User: A proline set within a helix marks this site on shikimate kinase from Actinomycetota, with a hydrophobic patch beside it and charged residues around the rim.

The target sequence is: MVAVLLTGMSGAGKSTALAALADRGVETVDTDVPGWIEVVHGEPLWREDRVRDLLDRPRDGPLVVSGTVANQGRFRDRFDAVVLLTAPLEVLLDRLEHRMTNLYGRTAAERAAVVRDTREVEPLLRAAATHVIDTTAEPETVVAALVAVLS

The starting minibinder, 91 residues long, is: SLVEGLSKEEKIELYYELFKNGELTSEFRLEFVKQISDIDFLREFVDYLKKAEYKSEEQRKDVFRRVRRVARFHIYETEGPDEKEAILEEL

Predicted structure:
């Protein structure tokens, strides 16, 4: 059965896309939550034993795993596809601002960190991706593209 | 190429300066990750970073963090990723 990694920078639309796939009965796992991550020298890394167990588990259908961590490439051979969700940097920043309340006075520092992280990391994610989907497209178009990858 | 004709030591010093003084351009970043696919290059680069001068502990930590991040997203698609990770953990 097909296993797909859904990756992308913060604000790219991973959670929204994952929810839409789950609504269609696709098995989904969001690894951006506690239990999947261990932090090593300030860098979030997958707990490799947990991810291996997930991928080794017998399943009746496709699996979509979402996450963006430095050691995700260790499992590249375990995924039939790697989908990068992307959007223009200003869109990423705008989406992230709308998710935060009462942090406006610290937005400048957070914006600088998002810009730096996106410039540093997204090119590496793109180089490893098998598919790239721009999430500024219509939601139905994005979901249809994801469903096509699962076929 | 931006690094054409540079020796290994000259490349190491260049990447140190680029990481220390800000962000790498996409071209330099792709060249950097290609170089660290060679574990001997990674070993020498990490040794250099550990001995190099920084204007503050904050700058040093930031350079170490950013080098680890950029390298980790690449090394797990190369040969010998566990050994390379061990080298990066020295930062």
């Amino acid at each position: 059965m097909v296993a797909v990694l859904l990756t992308g920078m913060s604000g790219a639309g991973k959670s929204t896309a994952l929810a839409a796939l789950a609504d269609r009965g696709v098995e989904t796992v969001d690894t951006d939550v506690p239990g999947w991550i261990e932090v090593v020298h300030g860098e979030p890394l997958w707990r490799e034993d947990r991810v291996r167990d997930l991928l080794d588990r017998p399943r009746d259908g496709p699996l979509v795993v979402s996450g963006t961590v430095a050691n995700q490439g260790r499992f590249r051979d375990r995924f039939d596809a790697v989908v990068l969700l992307t959007a223009p940097l200003e869109v990423l920043l705008d989406r992230l601002e709308h998710r935060m309340t009462n942090l406006y006075g610290r937005t400048a520092a957070e914006r600088a960190a998002v810009v730096r992280d996106t410039r540093e990391v997204e090119p590496l994610l793109r180089a490893a991706a098998t598919h790239v989907i721009d999430t500024t497209a219509e939601p139905e178009t994005v979901v249809a593209a994801l469903v096509a990858v699962l076929s | 190429s931006l690094v054409e004709g540079l020796s290994k030591e000259e490349k190491i010093e260049l990447y140190y300066e680029l990481f220390k003084n800000g962000e790498l351009t996409s071209e330099f970043r792709l060249e950097f990750v290609k170089q660290i696919s060679d574990i001997d290059f990674l070993r020498e680069f990490v040794d250099y970073l550990k001995k190099a001068e920084y204007k503050s502990e904050e700058q040093r930590k930031d350079v170490f963090r950013r080098v680890r991040r950029v390298a980790r997203f690449h090394i797990y698609e190369t040969e010998g990723p566990d050994e390379k990770e061990a080298i990066l953990e020295e930062l």

How do they meet?

Reply: Every structure and every effect on binding described here is a computed prediction, not a measurement. The binder's fourth helix lies across the site, while its second helix approaches the target helix carrying that proline, Pro123. Each variant is made from, and compared with, the best design so far, called the parent.

User: Binder Arg69, on the fourth helix, forms salt bridges with target Glu43 and Asp117 and rests against Val121. Is Arg69 to Gln affinity-enhancing, affinity-reducing or affinity-neutral?

Reply: Affinity-reducing, by prediction. The variant has no reliably modelled position on the target, so its contacts are unknown. Glutamine is shorter and uncharged, and presumably cannot replace arginine between the acidic side chains.

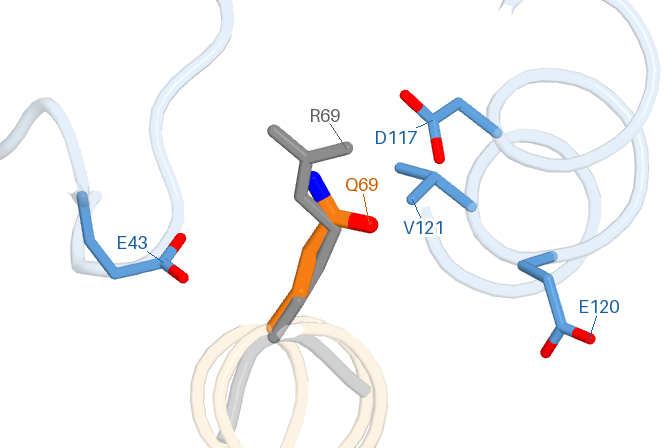
Binder Arg69 to Gln, with the old side chain gray, the new one orange, and target Glu43, Asp117, Glu120 and Val121 blue. Throughout, dashed lines are the polar contacts of just the one model drawn; a bond that most other predictions lack is treated as absent in the text.

User: Suppose Arg69 to Tyr replaces that same salt-bridging residue. What happens to binding?

Reply: It is predicted to weaken greatly, again with no dependable placement. Tyrosine also lacks the positive charge, and its rigid ring may be harder to accommodate than glutamine.

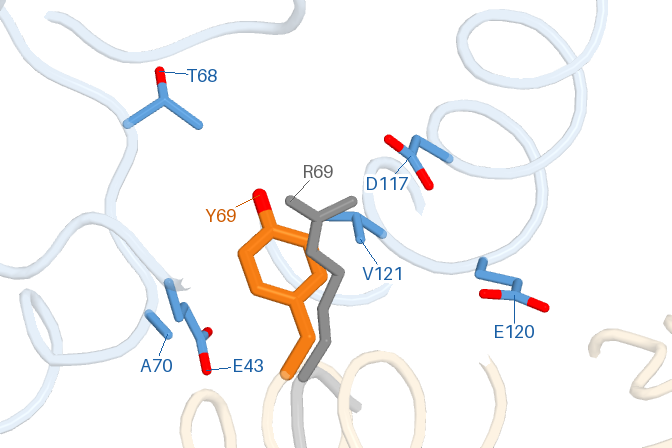
Binder Arg69 to Tyr, with target Glu43, Thr68, Ala70, Asp117, Glu120 and Val121.

User: Binder Phe73, a turn further along, sits against target Val69, Ala70, Val121, Leu124 and Leu125. Does Phe73 to Glu undermine what the parent does well?

Reply: Yes, it severely undermines predicted binding, and how the variant would sit is uncertain. Burying a carboxylate among those hydrophobic residues probably strips it of water with no opposite charge to compensate.

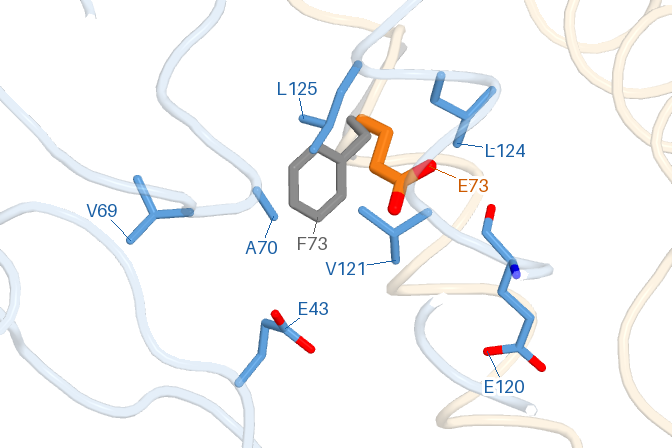
Binder Phe73 to Glu, laid onto the parent's pose, with target Val69, Ala70, Val121, Leu124 and Leu125.

User: Binder Pro81, on the fifth helix, only grazes target Arg74. How would you categorise Pro81 to Leu?

Reply: As affinity-reducing in the prediction. Leucine does lie against Arg74. Elsewhere, binder Arg29 gains a hydrogen bond to the backbone of target Glu120, and target Arg116 gains a salt bridge with binder Asp62 and contact with binder Arg66. These gains do not explain the decline, so a busier interface need not be a better one.

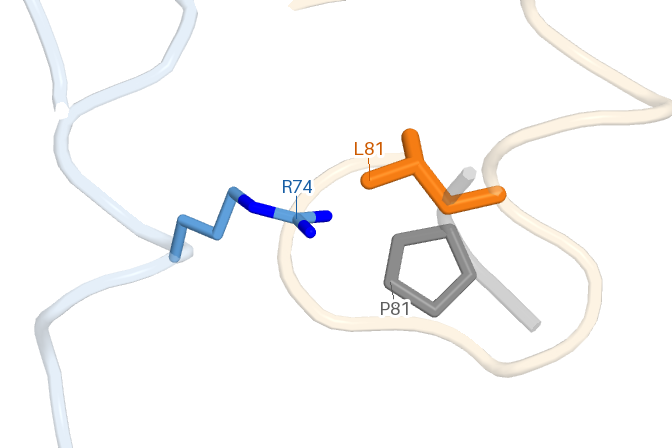
Binder Pro81 to Leu, with target Arg74.

User: Binder Glu77, on the fourth helix, lightly brushes target Gly73 and Ala128. What would Glu77 to Leu do to binding?

Reply: It is predicted to improve, and this variant becomes the parent. Leucine settles against target Gly73 and Arg76, while binder Arg66 gains contact with target Arg116 and binder Phe73 with target Thr68. A nonpolar side chain plausibly suits the backbone that glycine leaves exposed and the hydrocarbon stem of arginine.

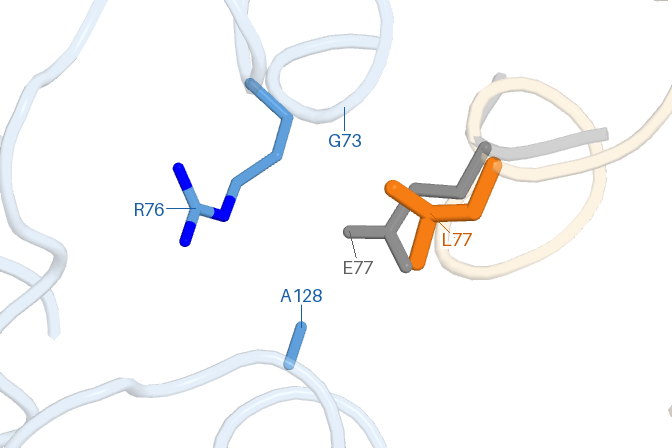
Binder Glu77 to Leu, with target Gly73, Arg76 and Ala128.

User: Binder Phe73 now touches target Thr68 as well as the hydrophobic patch. Does Phe73 to Ala undermine this parent?

Reply: Yes, predicted binding falls sharply, and no trustworthy arrangement of the complex emerges. Alanine adds no charge, so together with the glutamate variant this suggests that the ring's nonpolar bulk is itself needed.

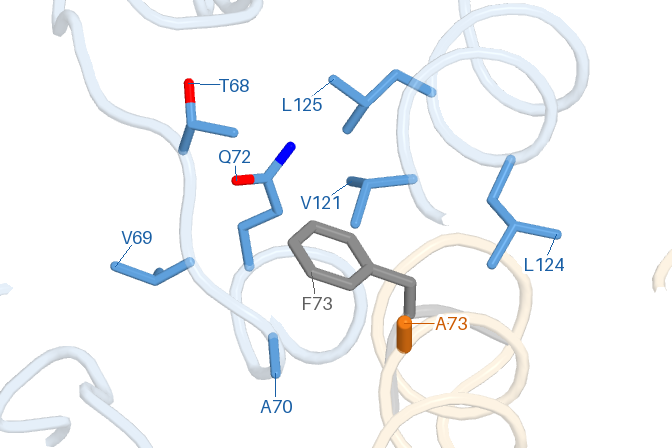
Binder Phe73 to Ala, with target Thr68, Val69, Ala70, Gln72, Val121, Leu124 and Leu125.

User: Binder Arg66, on the fourth helix, forms a salt bridge with target Glu120 and leans on the like-charged target Arg116. Which category fits Arg66 to Tyr?

Reply: Strongly affinity-reducing, as modelled. Tyrosine touches Glu120 but cannot pair charges with it. Further along, binder Arg72, Phe73 and Tyr76 lose contact with target Ala70, Thr68 and Gly73, respectively. The salt bridge seems to be worth more than any relief from repulsion, and may help seat the helix.

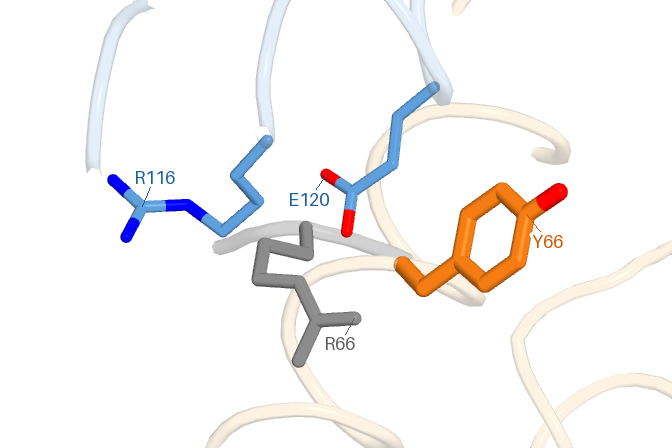
Binder Arg66 to Tyr, with target Arg116 and Glu120.

User: Binder Arg72, on the same helix, rests on target Ala70. Suppose Arg72 to Ile is introduced. What follows?

Reply: Binding is expected to weaken. Isoleucine still reaches Ala70, and binder Leu77 picks up target Leu124. However, binder Phe73 loses target Thr68 and Leu124, and binder Tyr76 loses target Gly73. A side chain branched so close to the backbone may shift the helix enough to disturb its neighbours.

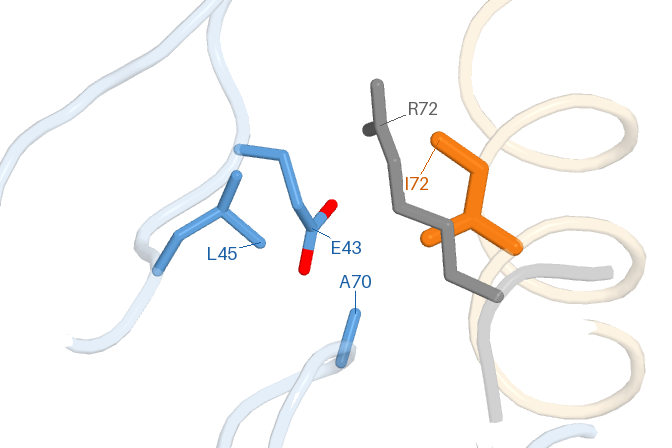
Binder Arg72 to Ile, with target Glu43, Leu45 and Ala70.

User: Binder Arg69 still bridges target Glu43 and Asp117 and touches Val121. Does Arg69 to His undercut the parent?

Reply: Yes, by a wide margin in the prediction. Histidine hydrogen-bonds to Glu43 and stays against Glu43 and Val121, but the salt bridges disappear. It is short and mostly neutral, so, like glutamine and tyrosine, it probably lacks the reach and charge this spot calls for.

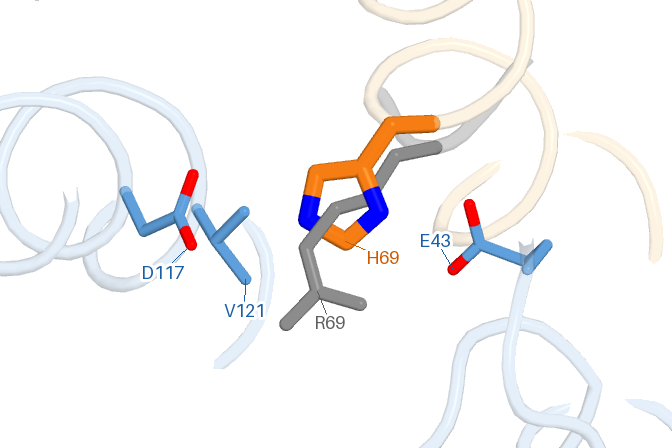
Binder Arg69 to His, with target Glu43, Asp117 and Val121.

User: Binder Lys55 lies in a loop and makes no lasting contact with the target. How would you classify Lys55 to Asp?

Reply: As affinity-enhancing by prediction, so it joins Leu77 in the parent. Aspartate makes no lasting contact either, leaving the gain unexplained by the interface. An effect on loop shape or overall charge is possible.

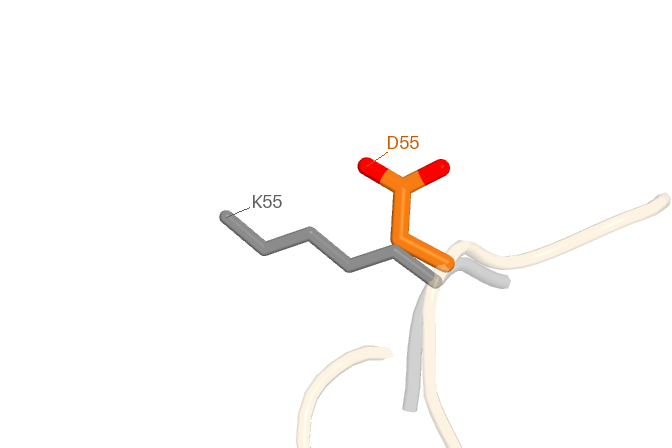
Binder Lys55 to Asp, with no target residue close enough to be drawn.

User: Binder Arg29, on the second helix, hydrogen-bonds to the backbone of target Arg119 and Glu120 and lies against Glu120, Pro123 and Leu124. What would happen with Arg29 to Ser?

Reply: Binding is predicted to improve greatly, and the mutation is carried forward. Serine keeps only the hydrogen bond and packing with Glu120, and binder Val70 loses target Leu124. In exchange, binder Leu24 meets target Glu120, and binder Ser26 and Leu30 meet target Pro123. The smaller side chain probably lets the second helix and its adjoining loop draw closer to the target.

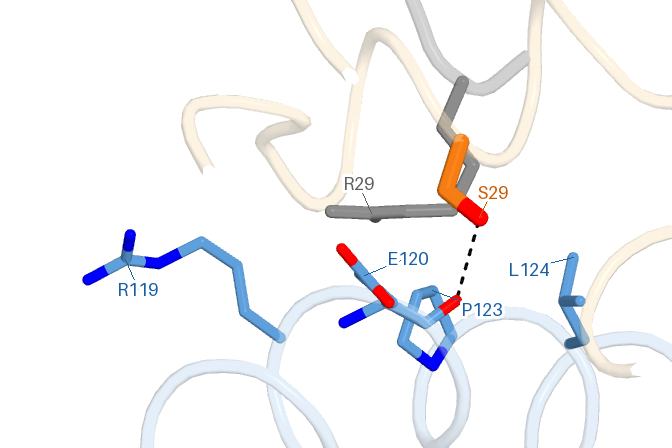
Binder Arg29 to Ser, with target Arg119, Glu120, Pro123 and Leu124.

User: Binder Leu77 touches target Gly73 and Arg76. Does Leu77 to Val undermine the new parent?

Reply: No, it keeps pace in the prediction, though the parent retains leucine. Valine holds on to Arg76 and gives up Gly73, suggesting that a smaller nonpolar contact is enough here.

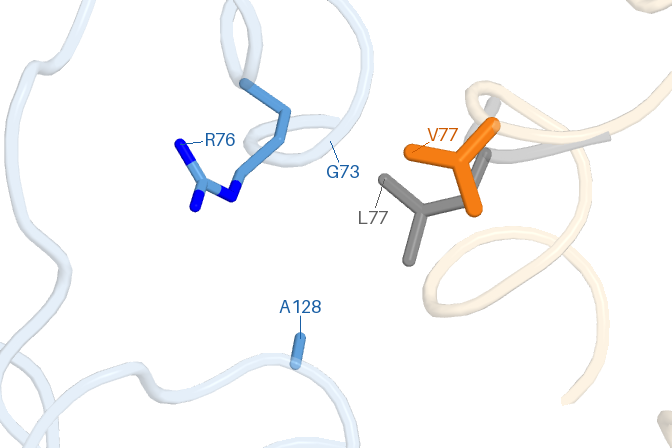
Binder Leu77 to Val, with target Gly73, Arg76 and Ala128.

User: Binder Leu30, on the second helix, rests on target Pro123. Which category does Leu30 to Val fall into?

Reply: Affinity-neutral, as computed, so the parent stays. Valine only skims target Pro123 and Leu124, and binder Phe73 loses a contact with target Gln72. Close packing by Leu30 therefore appears dispensable.

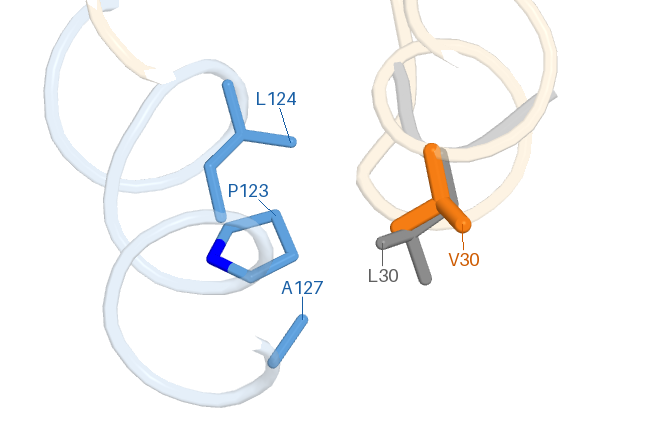
Binder Leu30 to Val, with target Pro123, Leu124 and Ala127.

User: Binder Arg66 remains paired with target Glu120, alongside target Arg116. Suppose the mutation is Arg66 to Phe. How does binding respond?

Reply: It is predicted to weaken. The ring lies against Arg116, but the salt bridge is gone. Binder Arg69 loses target Val121, and binder Arg72 loses target Leu45. Binder Arg65 is no longer near the like charge of Arg116, yet that apparently does not repay the losses.

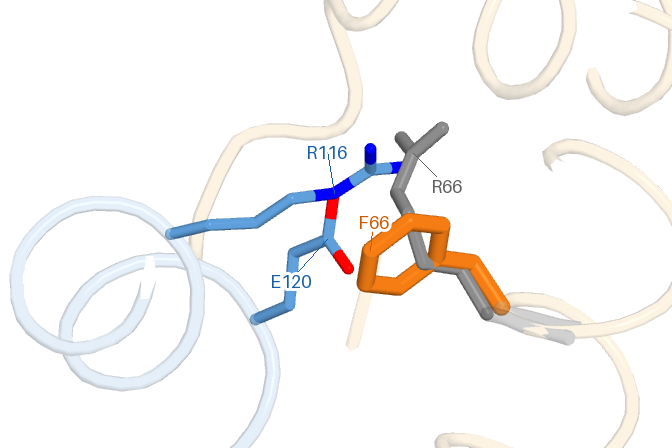
Binder Arg66 to Phe, with target Arg116 and Glu120.

User: Binder Asp82, on the fifth helix, forms a salt bridge with target Arg74. Does Asp82 to Glu compromise the parent?

Reply: No, predicted binding holds about level, and the parent is unchanged. Glutamate makes the same salt bridge, with the flexible arginine presumably accommodating the extra length.

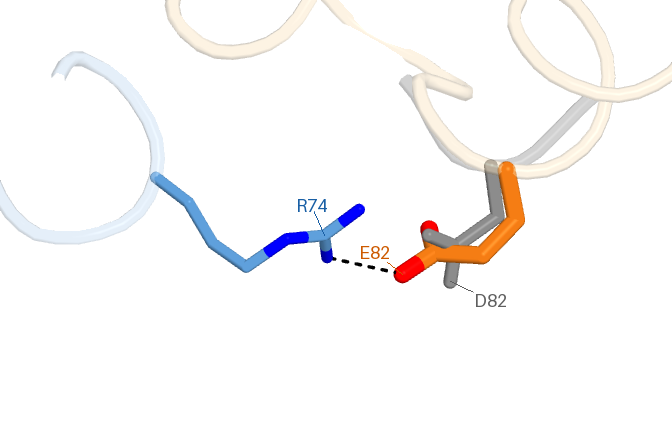
Binder Asp82 to Glu, with target Arg74.

User: Binder Tyr76, on the fourth helix, covers target Asn71, Gly73 and Arg74. How would you categorise Tyr76 to Asn?

Reply: As affinity-neutral in the prediction, so tyrosine stays. Asparagine loses Asn71 but still touches Gly73 and Arg74 and adds a hydrogen bond to Arg74, which binder Pro81 now also lies against. These gains may offset the missing ring.

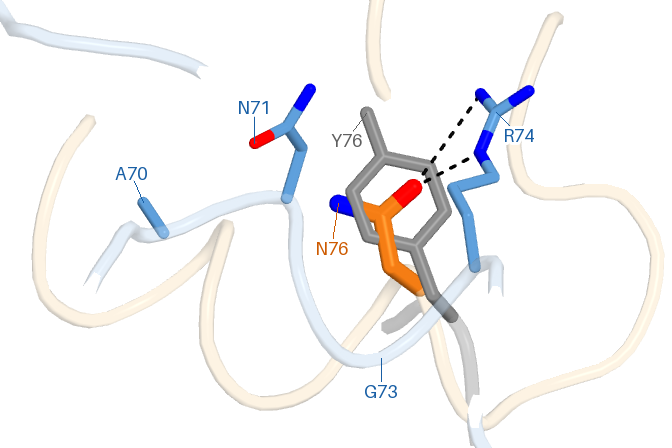
Binder Tyr76 to Asn, with target Ala70, Asn71, Gly73 and Arg74.

User: What would binder Arg66 to Thr do, given that arginine's salt bridge to target Glu120 and contact with target Arg116?

Reply: Binding is expected to weaken greatly. Threonine hardly reaches Glu120, while binder Arg72 loses target Leu45 and binder Phe73 loses target Gln72. Small and aromatic replacements alike fare worse here, pointing to the lost salt bridge as a likely common cause.

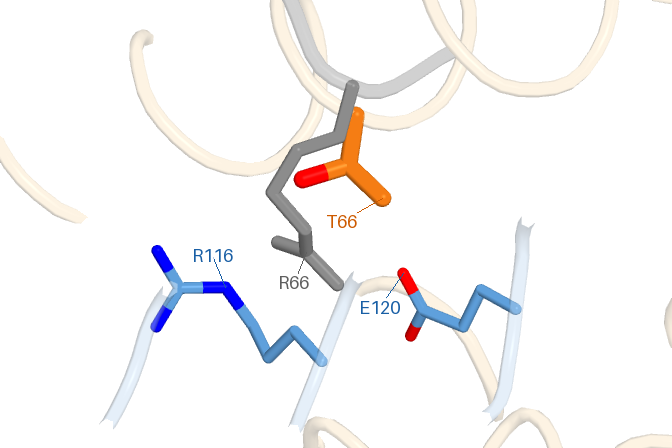
Binder Arg66 to Thr, with target Arg116 and Glu120.

User: Which design comes out best overall?

Reply: The one combining Glu77 to Leu, Lys55 to Asp and Arg29 to Ser. It is predicted to bind far better than the starting design, and its interface is modelled with confidence.

Its sequence is: SLVEGLSKEEKIELYYELFKNGELTSEFSLEFVKQISDIDFLREFVDYLKKAEYDSEEQRKDVFRRVRRVARFHIYLTEGPDEKEAILEEL

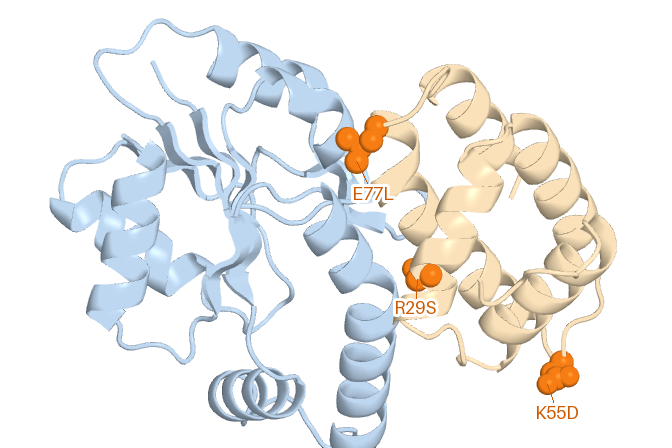
The final complex, with the target pale blue, the binder pale orange, and the side chains that differ from the start as orange spheres.

User: What does this target want from a binder?

Reply: The predictions favor a helix with a large hydrophobic side chain, binder Phe73, on the patch formed by target Val69, Ala70, Val121, Leu124 and Leu125. Beside it they favor long, positive side chains: binder Arg69 for target Glu43 and Asp117, and binder Arg66 for target Glu120. On the second helix they prefer a small serine at binder position 29, which appears to let its neighbours reach target Glu120 and Pro123.

The binder's edges allow more choice. Leucine or valine serves at 77 and 30, tyrosine or asparagine at 76, and either acidic residue at 82. Aspartate is favored at 55, for reasons the contacts do not reveal.

The predictions argue against leucine at binder position 81 and isoleucine at 72. Above all, they argue against shrinking or charging Phe73, or trading Arg66 or Arg69 for a neutral side chain.